# Mutations in a minibinder against a Uma2 family endonuclease

The target was a Uma2 family endonuclease from Pseudomonadota.

Target sequence: MTALRKLTETYTYADYLTWDDEVRGELIEGVFYDMTPAPSFRHQDVAGGVYAQLRTKLRGKPCKPYVSPVDVLLLNEDREDGKARNVVQPDVLIVCDRSKVTDKAMRGPPDWALEVLSPSTSRKDQIKKLDLYERAGVREYWLLHPVERVLTVYTRIDDGRYGRPQVLEAIGSTALGILPEVLIDWAEIFDDEAPTPDERSTDA

Starting binder sequence: MIEADSPEELREKVREELKGRKTPDASALRKFLVMYEAFVGDDFDEQEEFIEELREFFEGDEEAEEKLDEIEERLRERR

Backbone model:
């Protein structure tokens, strides 16, 4: 069924919840972004792989990972869930304040979020998502280009904004800034051979 | 493994990586462009400046220059 995208340009979470169960997407400032087509297997390998590693490494710890689809309501403060105009579904998230999580939705920003880029994501849409996460208070935001294996990391700094991003290759391992003891092993996710130990560190 | 906190640092580290002496394949060059785009976005002039910097490094290397031409053409198609 075509989600009857009304001629109105903006919607709320209440509107979204009335739509056909097959319709899936995000609301950013009330504008609907359709995500009904399934992501590629490559997207699933990356997002699912990251989630699997986090699930294991965070077992028994206060912070908990979730994987899409889950609904996250941002910039809604104390308003009823149905009034939310920012509803996102990060590919993977970590939340450390578990009181934000209800059975149906998370209320407020995760501490960490990962978005795995799809071929259809425009730079304009990337900037809108980045601005939303920054304003909402997501402490650390990872944006992964899965084909070229480029990771962009945005981290909140003392003034509550994101600083300059860090840009790196998604090879070897990358530590989470919010949880430096937690490393994502890219070799496992992308089925690389086991990395050779760093010879600089072993020559001493 | 390249990691950078600014477009200037990225340019230096890419140059250091390329001192490994082989013409990189097109995939490596696309990766460098994607990394630079993370800093400068859709600023075509900045992206072209980076491509020209790579051309200077590979001056006289016809294979590398052809790969850079292909990459630049695709960038223009996305404008």
């Amino acid at each position: 069924m075509t989600a009857l995208r009304k001629l109105t340009e903006t919607y709320t979470y209440a509107d979204y919840l009335t739509w056909d169960d097959e319709v899936r997407g995000e609301l950013i400032e009330g504008v609907f972004y359709d995500m009904t087509p399934a992501p590629s297997f490559r997207h699933q390998d990356v997002a699912g792989g990251v989630y699997a590693q986090l699930r294991t490494k965070l077992r028994g710890k206060p912070c908990k990972p979730y994987v899409s689809p889950v609904d996250v309501l941002l910039l809604n403060e104390d308003r009823e869930d149905g009034k939310a105009r920012n509803v996102v579904q990060p590919d993977v998230l970590i939340v450390c304040d578990r009181s934000k999580v209800t059975d149906k939705a998370m209320r407020g920003p995760p501490d960490w979020a990962l978005e795995v880029l799809s071929p259809s994501t425009s730079r304009k849409d990337q900037i809108k998502k980045l601005d939303l996460y920054e304003r909402a208070g997501v402490r650390e935001y990872w944006l992964l280009h899965p084909v070229e294996r480029v990771l962009t990391v945005y981290t909140r700094i003392d003034d509550g904004r994101y600083g300059r991003p860090q840009v790196l290759e998604a090879i070897g391992s990358t530590a989470l800034g919010i949880l430096p003891e937690v490393l994502i092993d890219w070799a496992e996710i992308f089925d690389d051979e086991a990395p050779t130990p760093d010879e600089r560190s072993t020559d001493a | 493994m390249i990691e950078a906190d600014s477009p200037e640092e990225l340019r230096e580290k890419v140059r250091e990586e390329l001192k490994g002496r082989k013409t990189p394949d097109a995939s490596a060059l696309r990766k460098f462009l994607v990394m630079y785009e993370a800093f400068v976005g859709d600023d075509f002039d900045e992206q072209e400046e980076f491509i020209e910097e790579l051309r200077e490094f590979f001056e006289g290397d016809e294979e590398a220059e052809e790969k850079l031409d292909e990459i630049e053409e695709r960038l223009r198609e996305r404008r």

All structures and binding effects described here were predicted by computation, and none was measured.

## Charged positions near target E169 and R123

The first step, K31E, changed a lysine in binder helix 2 that lay against target E169 and formed a salt bridge with it. Predictions suggested that this may render the binder far less potent than the starting design, which remained the baseline. No reliable bound pose emerged, probably because attraction to E169 had become repulsion.

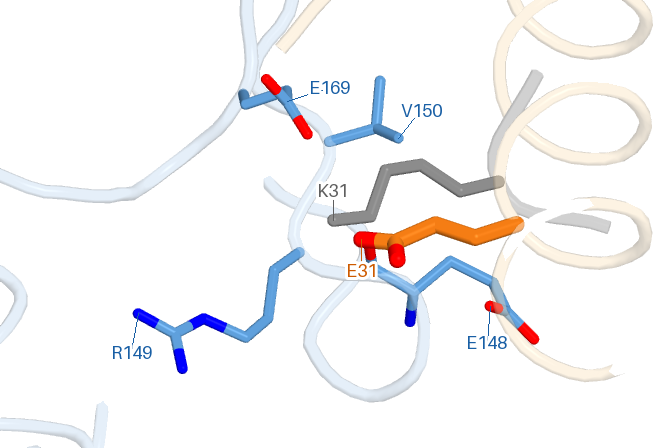
K31E overlaid on the earlier pose near target E148, V150 and E169, with the old side chain gray, the new one orange and target residues blue. Each close-up shows one of several predicted models, with close polar atoms joined by dashes; the text goes by what most predictions agree on, which may be fewer bonds.

D42P replaced a binder loop aspartate that grazed target R123. Its predicted effect was unfavorable for binding. Proline only brushed target R123 and I127, and the cost may have come from removing a negative charge near the arginine.

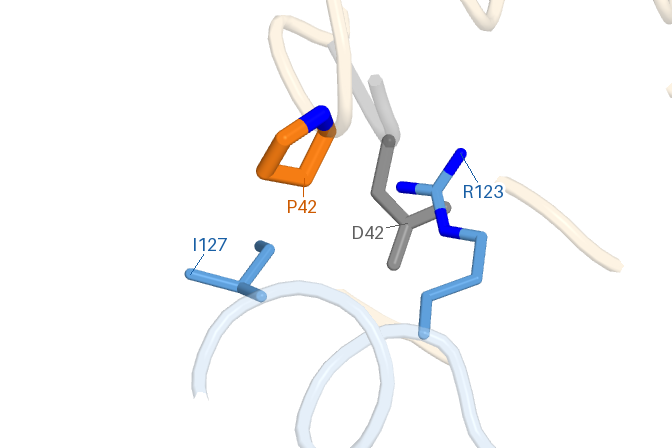
D42P beside target R123 and I127.

Binding was next evaluated for D42A, at the same aspartate bordering target R123, and the mutation hurt it in the model. Alanine rested against R123, but this contact apparently could not replace the aspartate's charge or its influence on loop shape. D42 was retained.

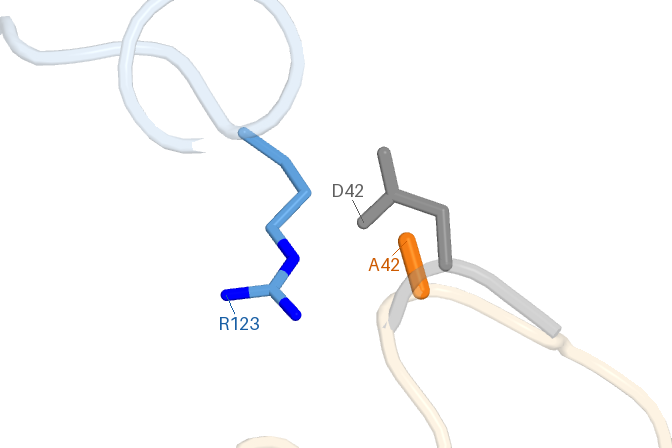
D42A beside target R123.

K31I put a branched hydrophobic residue in place of the binder lysine paired with target E169. Against the baseline, predicted binding was much weaker. The binder could not be placed with confidence. Since a neutral residue also failed here, the salt bridge itself probably mattered.

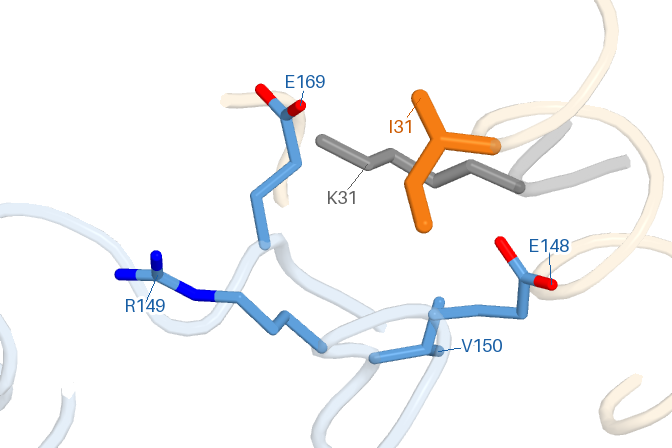
K31I overlaid on the earlier pose near target E148, V150 and E169.

## Along target residues R164 to E169

D5L swapped leucine for a binder loop aspartate in faint contact with target R164, P165 and Q166. The design ended up a far weaker binder in the prediction. It had no dependable pose, and the original light contacts did not explain so large a loss, although the loop may prefer a polar residue.

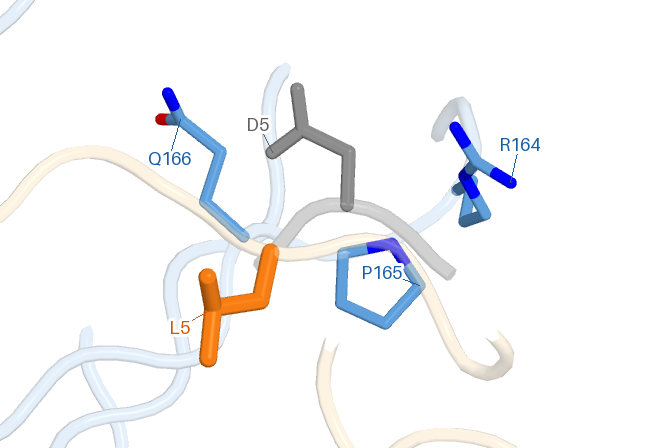
D5L near target R164, P165 and Q166.

M35F altered a methionine in binder helix 2 that nestled among target V150, V167, L168 and E169. If this mutation were made, binding would be expected to suffer severely. No convincing complex was obtained, suggesting that a rigid ring could not fit where the flexible chain had.

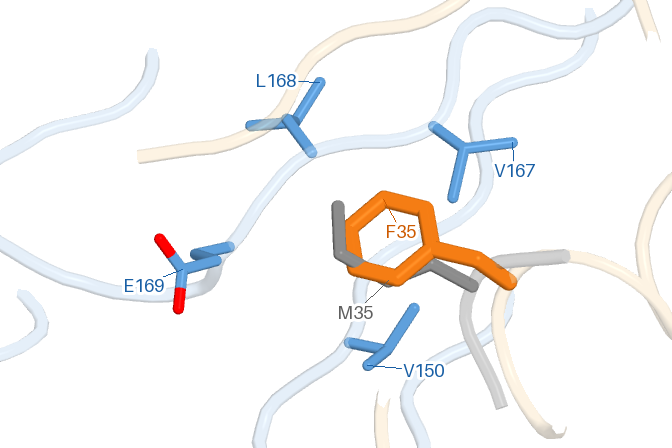
M35F among target V150, V167, L168 and E169.

D5E lengthened the binder aspartate that skimmed target R164, P165 and Q166. By computation, it may leave the binder about as potent as the baseline, and it was not adopted. Glutamate reached target Q166, while binder I2 lost its packing against target E169, changes that may have offset each other.

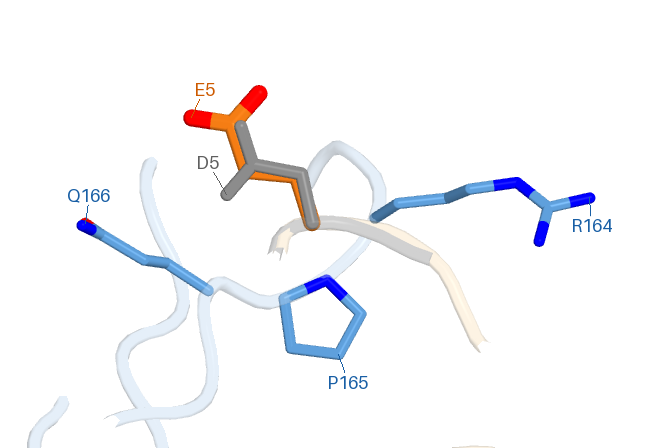
D5E near target R164, P165 and Q166.

A38L enlarged an alanine in binder helix 2 that sat against target V167. The computed effect on binding was strongly unfavorable. The pose became uncertain, most likely because leucine needed more room than existed between the helix and the target strand.

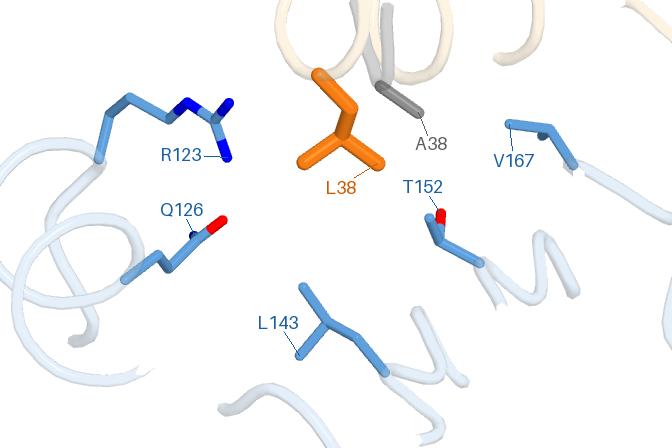
A38L with target R123, Q126, L143, T152 and V167.

S6E replaced a binder loop serine in contact with target R164. When binding was modelled, the mutation hurt it. Glutamate kept the contact and added a salt bridge to R164, so the contacts did not account for the decline, and serine stayed.

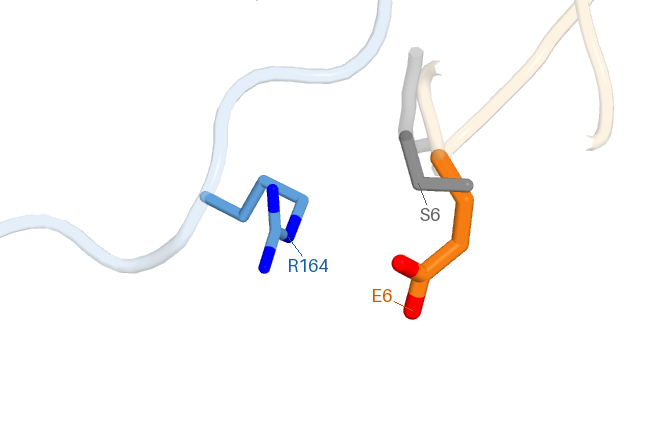
S6E beside target R164.

## The periphery of the interface

R11K exchanged basic residues in binder helix 1, where the arginine had no persistent target contact. Variant and baseline were roughly equivalent in predicted binding. Lysine likewise stayed clear of the target. Binder M1 gained contact with target E169, and binder E37 a backbone hydrogen bond to target R123, with no evident benefit. R11 was kept.

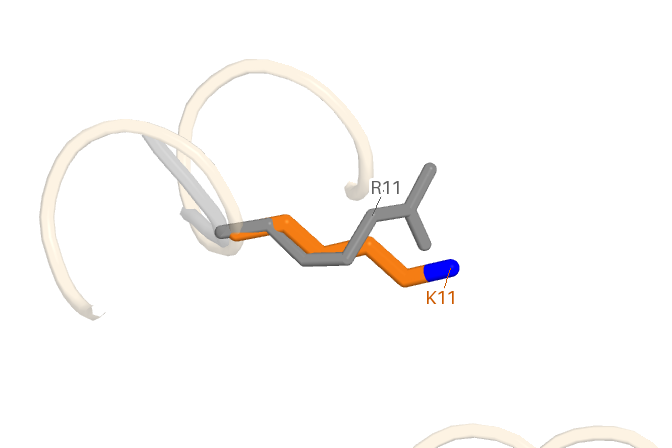
R11K, with no target residue near enough to be drawn.

S27Y swapped tyrosine for a serine in binder helix 2 that lightly touched target E148. The result was a much weaker predicted binder. Tyrosine leaned on target V147 and binder K31 gained contact with target V150, but binder M35 lost contact with target E169. The bulky ring may have shifted how the helix sat.

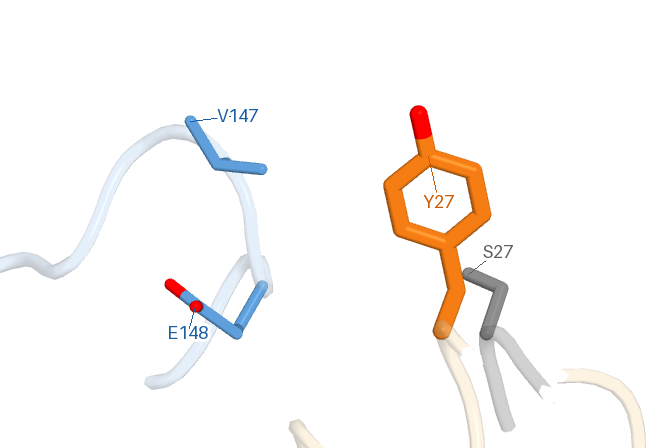
S27Y near target V147 and E148.

M1Q changed the binder's N-terminal methionine, which lay against target I171. If it were made, predicted binding would be essentially untouched. Glutamine kept the I171 contact, suggesting that methionine was not specifically required. The starting design remained the baseline.

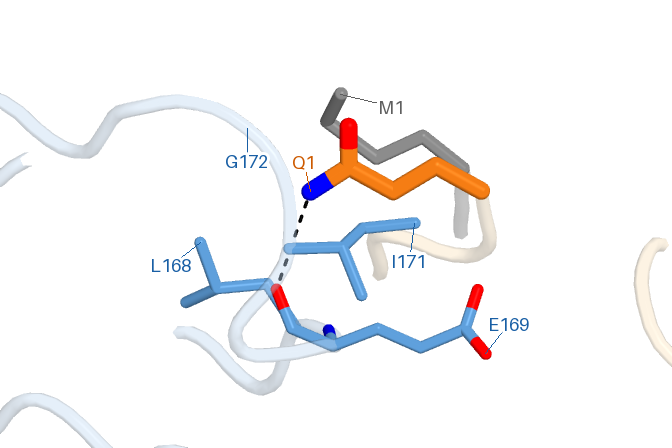
M1Q with target L168, E169, I171 and G172.

## The paired strand and adjoining loop

D5N converted the binder aspartate at the fringe of target R164, P165 and Q166 into its neutral amide. Modelling indicated that this may render the binder more potent, and the variant became the baseline. The same faint contacts persisted and did not explain the gain. Asparagine may have suited the loop's geometry while staying polar, unlike leucine, and shedding the charge that glutamate retained.

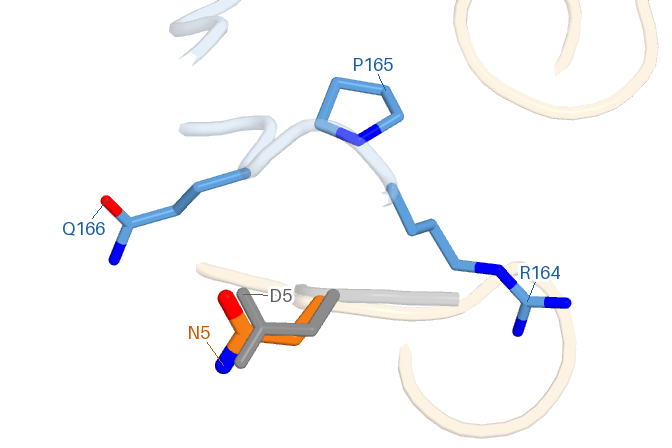
D5N near target R164, P165 and Q166.

E3V, made on the D5N baseline, replaced a binder strand glutamate that hydrogen-bonded to target Q166 and lay across Q166 and L168. The predicted effect was favorable for binding, and the mutation was carried forward. Valine preserved the packing, while binder N5 now supplied a hydrogen bond to Q166. Valine's preference for β-strands plausibly steadied the pairing, and removing glutamate may have freed Q166 for the asparagine.

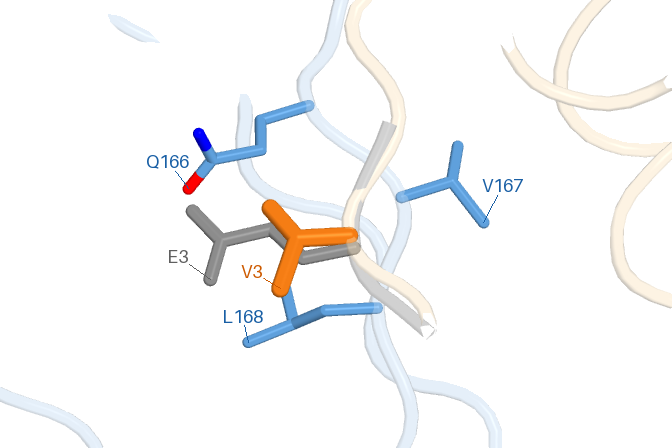
E3V alongside target Q166, V167 and L168.

Binding was then evaluated for N5M, which replaced the binder asparagine hydrogen-bonded to target Q166, and the mutation was predicted to hurt it. Methionine touched Q166 without that bond. Binder K31 gained contact with target V150, and binder E37 gained packing and a backbone hydrogen bond with target R123, which binder D42 no longer lay against. The lost polar interaction probably outweighed the additions, and N5 stayed.

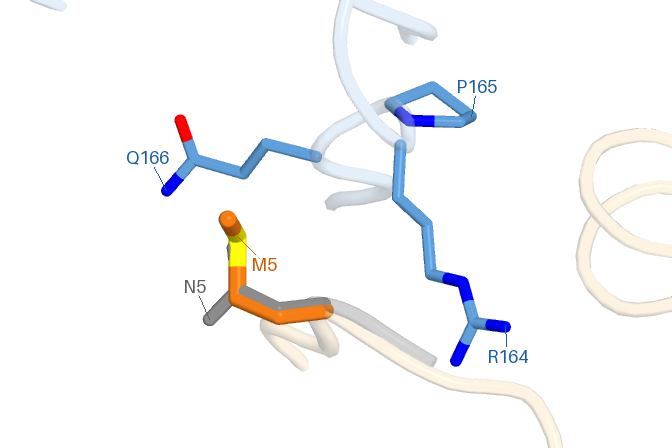
N5M near target R164, P165 and Q166.

A4I enlarged a binder strand alanine whose backbone hydrogen-bonded to that of target V167. Compared with the baseline, computed binding was weaker. Isoleucine kept the bond and added packing against V167, but binder I2 lost its backbone hydrogen bonding to target E169, and binder M1 left target I171. E169 gained a salt bridge with binder K13 while coming close to the like-charged binder E17. The extra bulk seemed to pry the end of the strand away, and alanine was retained.

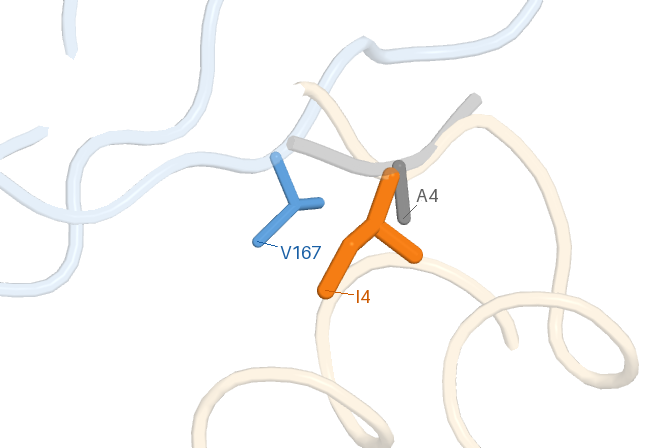
A4I beside target V167.

## Binder helix 2

M35Y swapped tyrosine for the binder methionine that, in this baseline, contacted target V150, V167 and L168. The binder ended up far weaker in the model. As with phenylalanine, no trustworthy pose was found, supporting the inference that this site could not accommodate an aromatic ring.

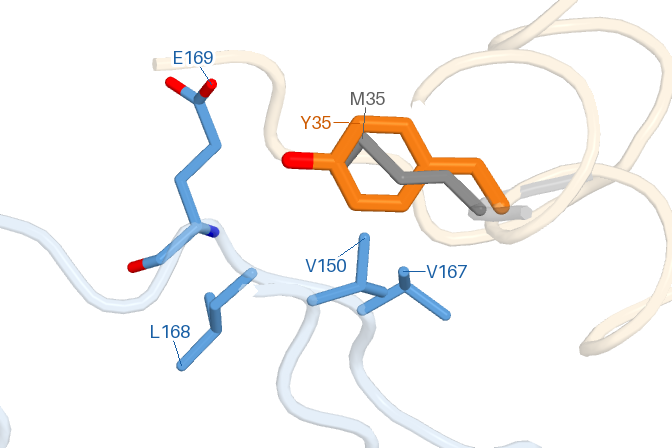
M35Y among target V150, V167, L168 and E169.

F32Y added a hydroxyl to a binder phenylalanine that made no lasting target contact. If it were made, binding would be expected to stay about the same. Tyrosine did not engage the target either, and binder D42 lost its packing against target R123 at no apparent cost. The baseline was unchanged.

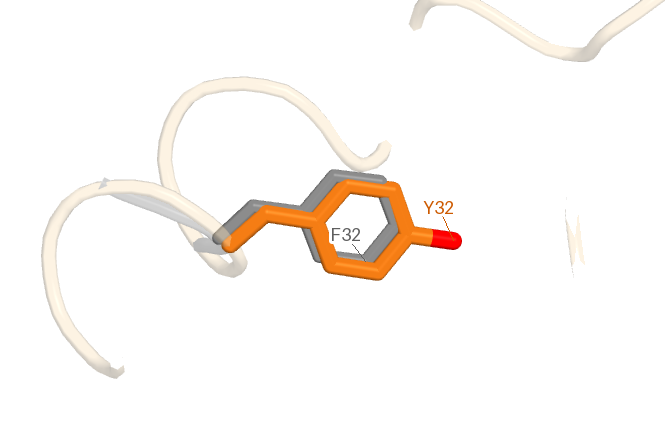
F32Y, with no target residue close enough to be shown.

## The complete interface

The best design carried D5N and E3V. It was predicted to bind better than the starting design, and its interface was modelled with confidence.

Final binder sequence: MIVANSPEELREKVREELKGRKTPDASALRKFLVMYEAFVGDDFDEQEEFIEELREFFEGDEEAEEKLDEIEERLRERR

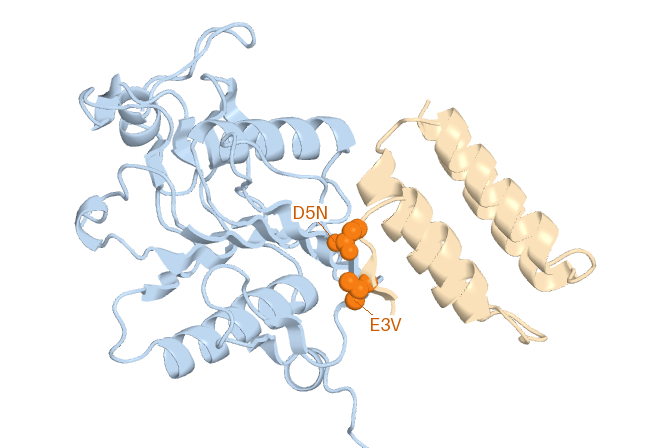
The final complex, with the target pale blue, the binder pale orange and the mutated side chains V3 and N5 as orange spheres.

The predictions favored a binder that paired a short strand with the target's Q166 to E169 strand, through backbone hydrogen bonds from binder I2 to target E169 and from binder A4 to target V167. Valine was preferred to glutamate at binder position 3, and alanine to isoleucine at position 4. Position 5 did best with the small, neutral, polar asparagine, which bonded to target Q166 once V3 was present.

On binder helix 2, V34, M35, A38 and F39 covered a largely hydrophobic patch around target V150 and V167. The models favored flexible methionine at position 35 and small alanine at 38, while V34 and F39 were not varied. Around this patch they favored binder K31 opposite target E169, binder D42 near target R123, and serines at binder positions 6 and 27. Binder positions 1, 11 and 32 tolerated the mutations tried.

The changes to avoid, judged by the largest predicted losses, were removing the binder's positive charge at position 31, adding aromatic rings at 27 or 35, and placing leucine at 5 or 38. Added contacts alone were a poor guide, since even a new salt bridge to target R164 came with weaker predicted binding.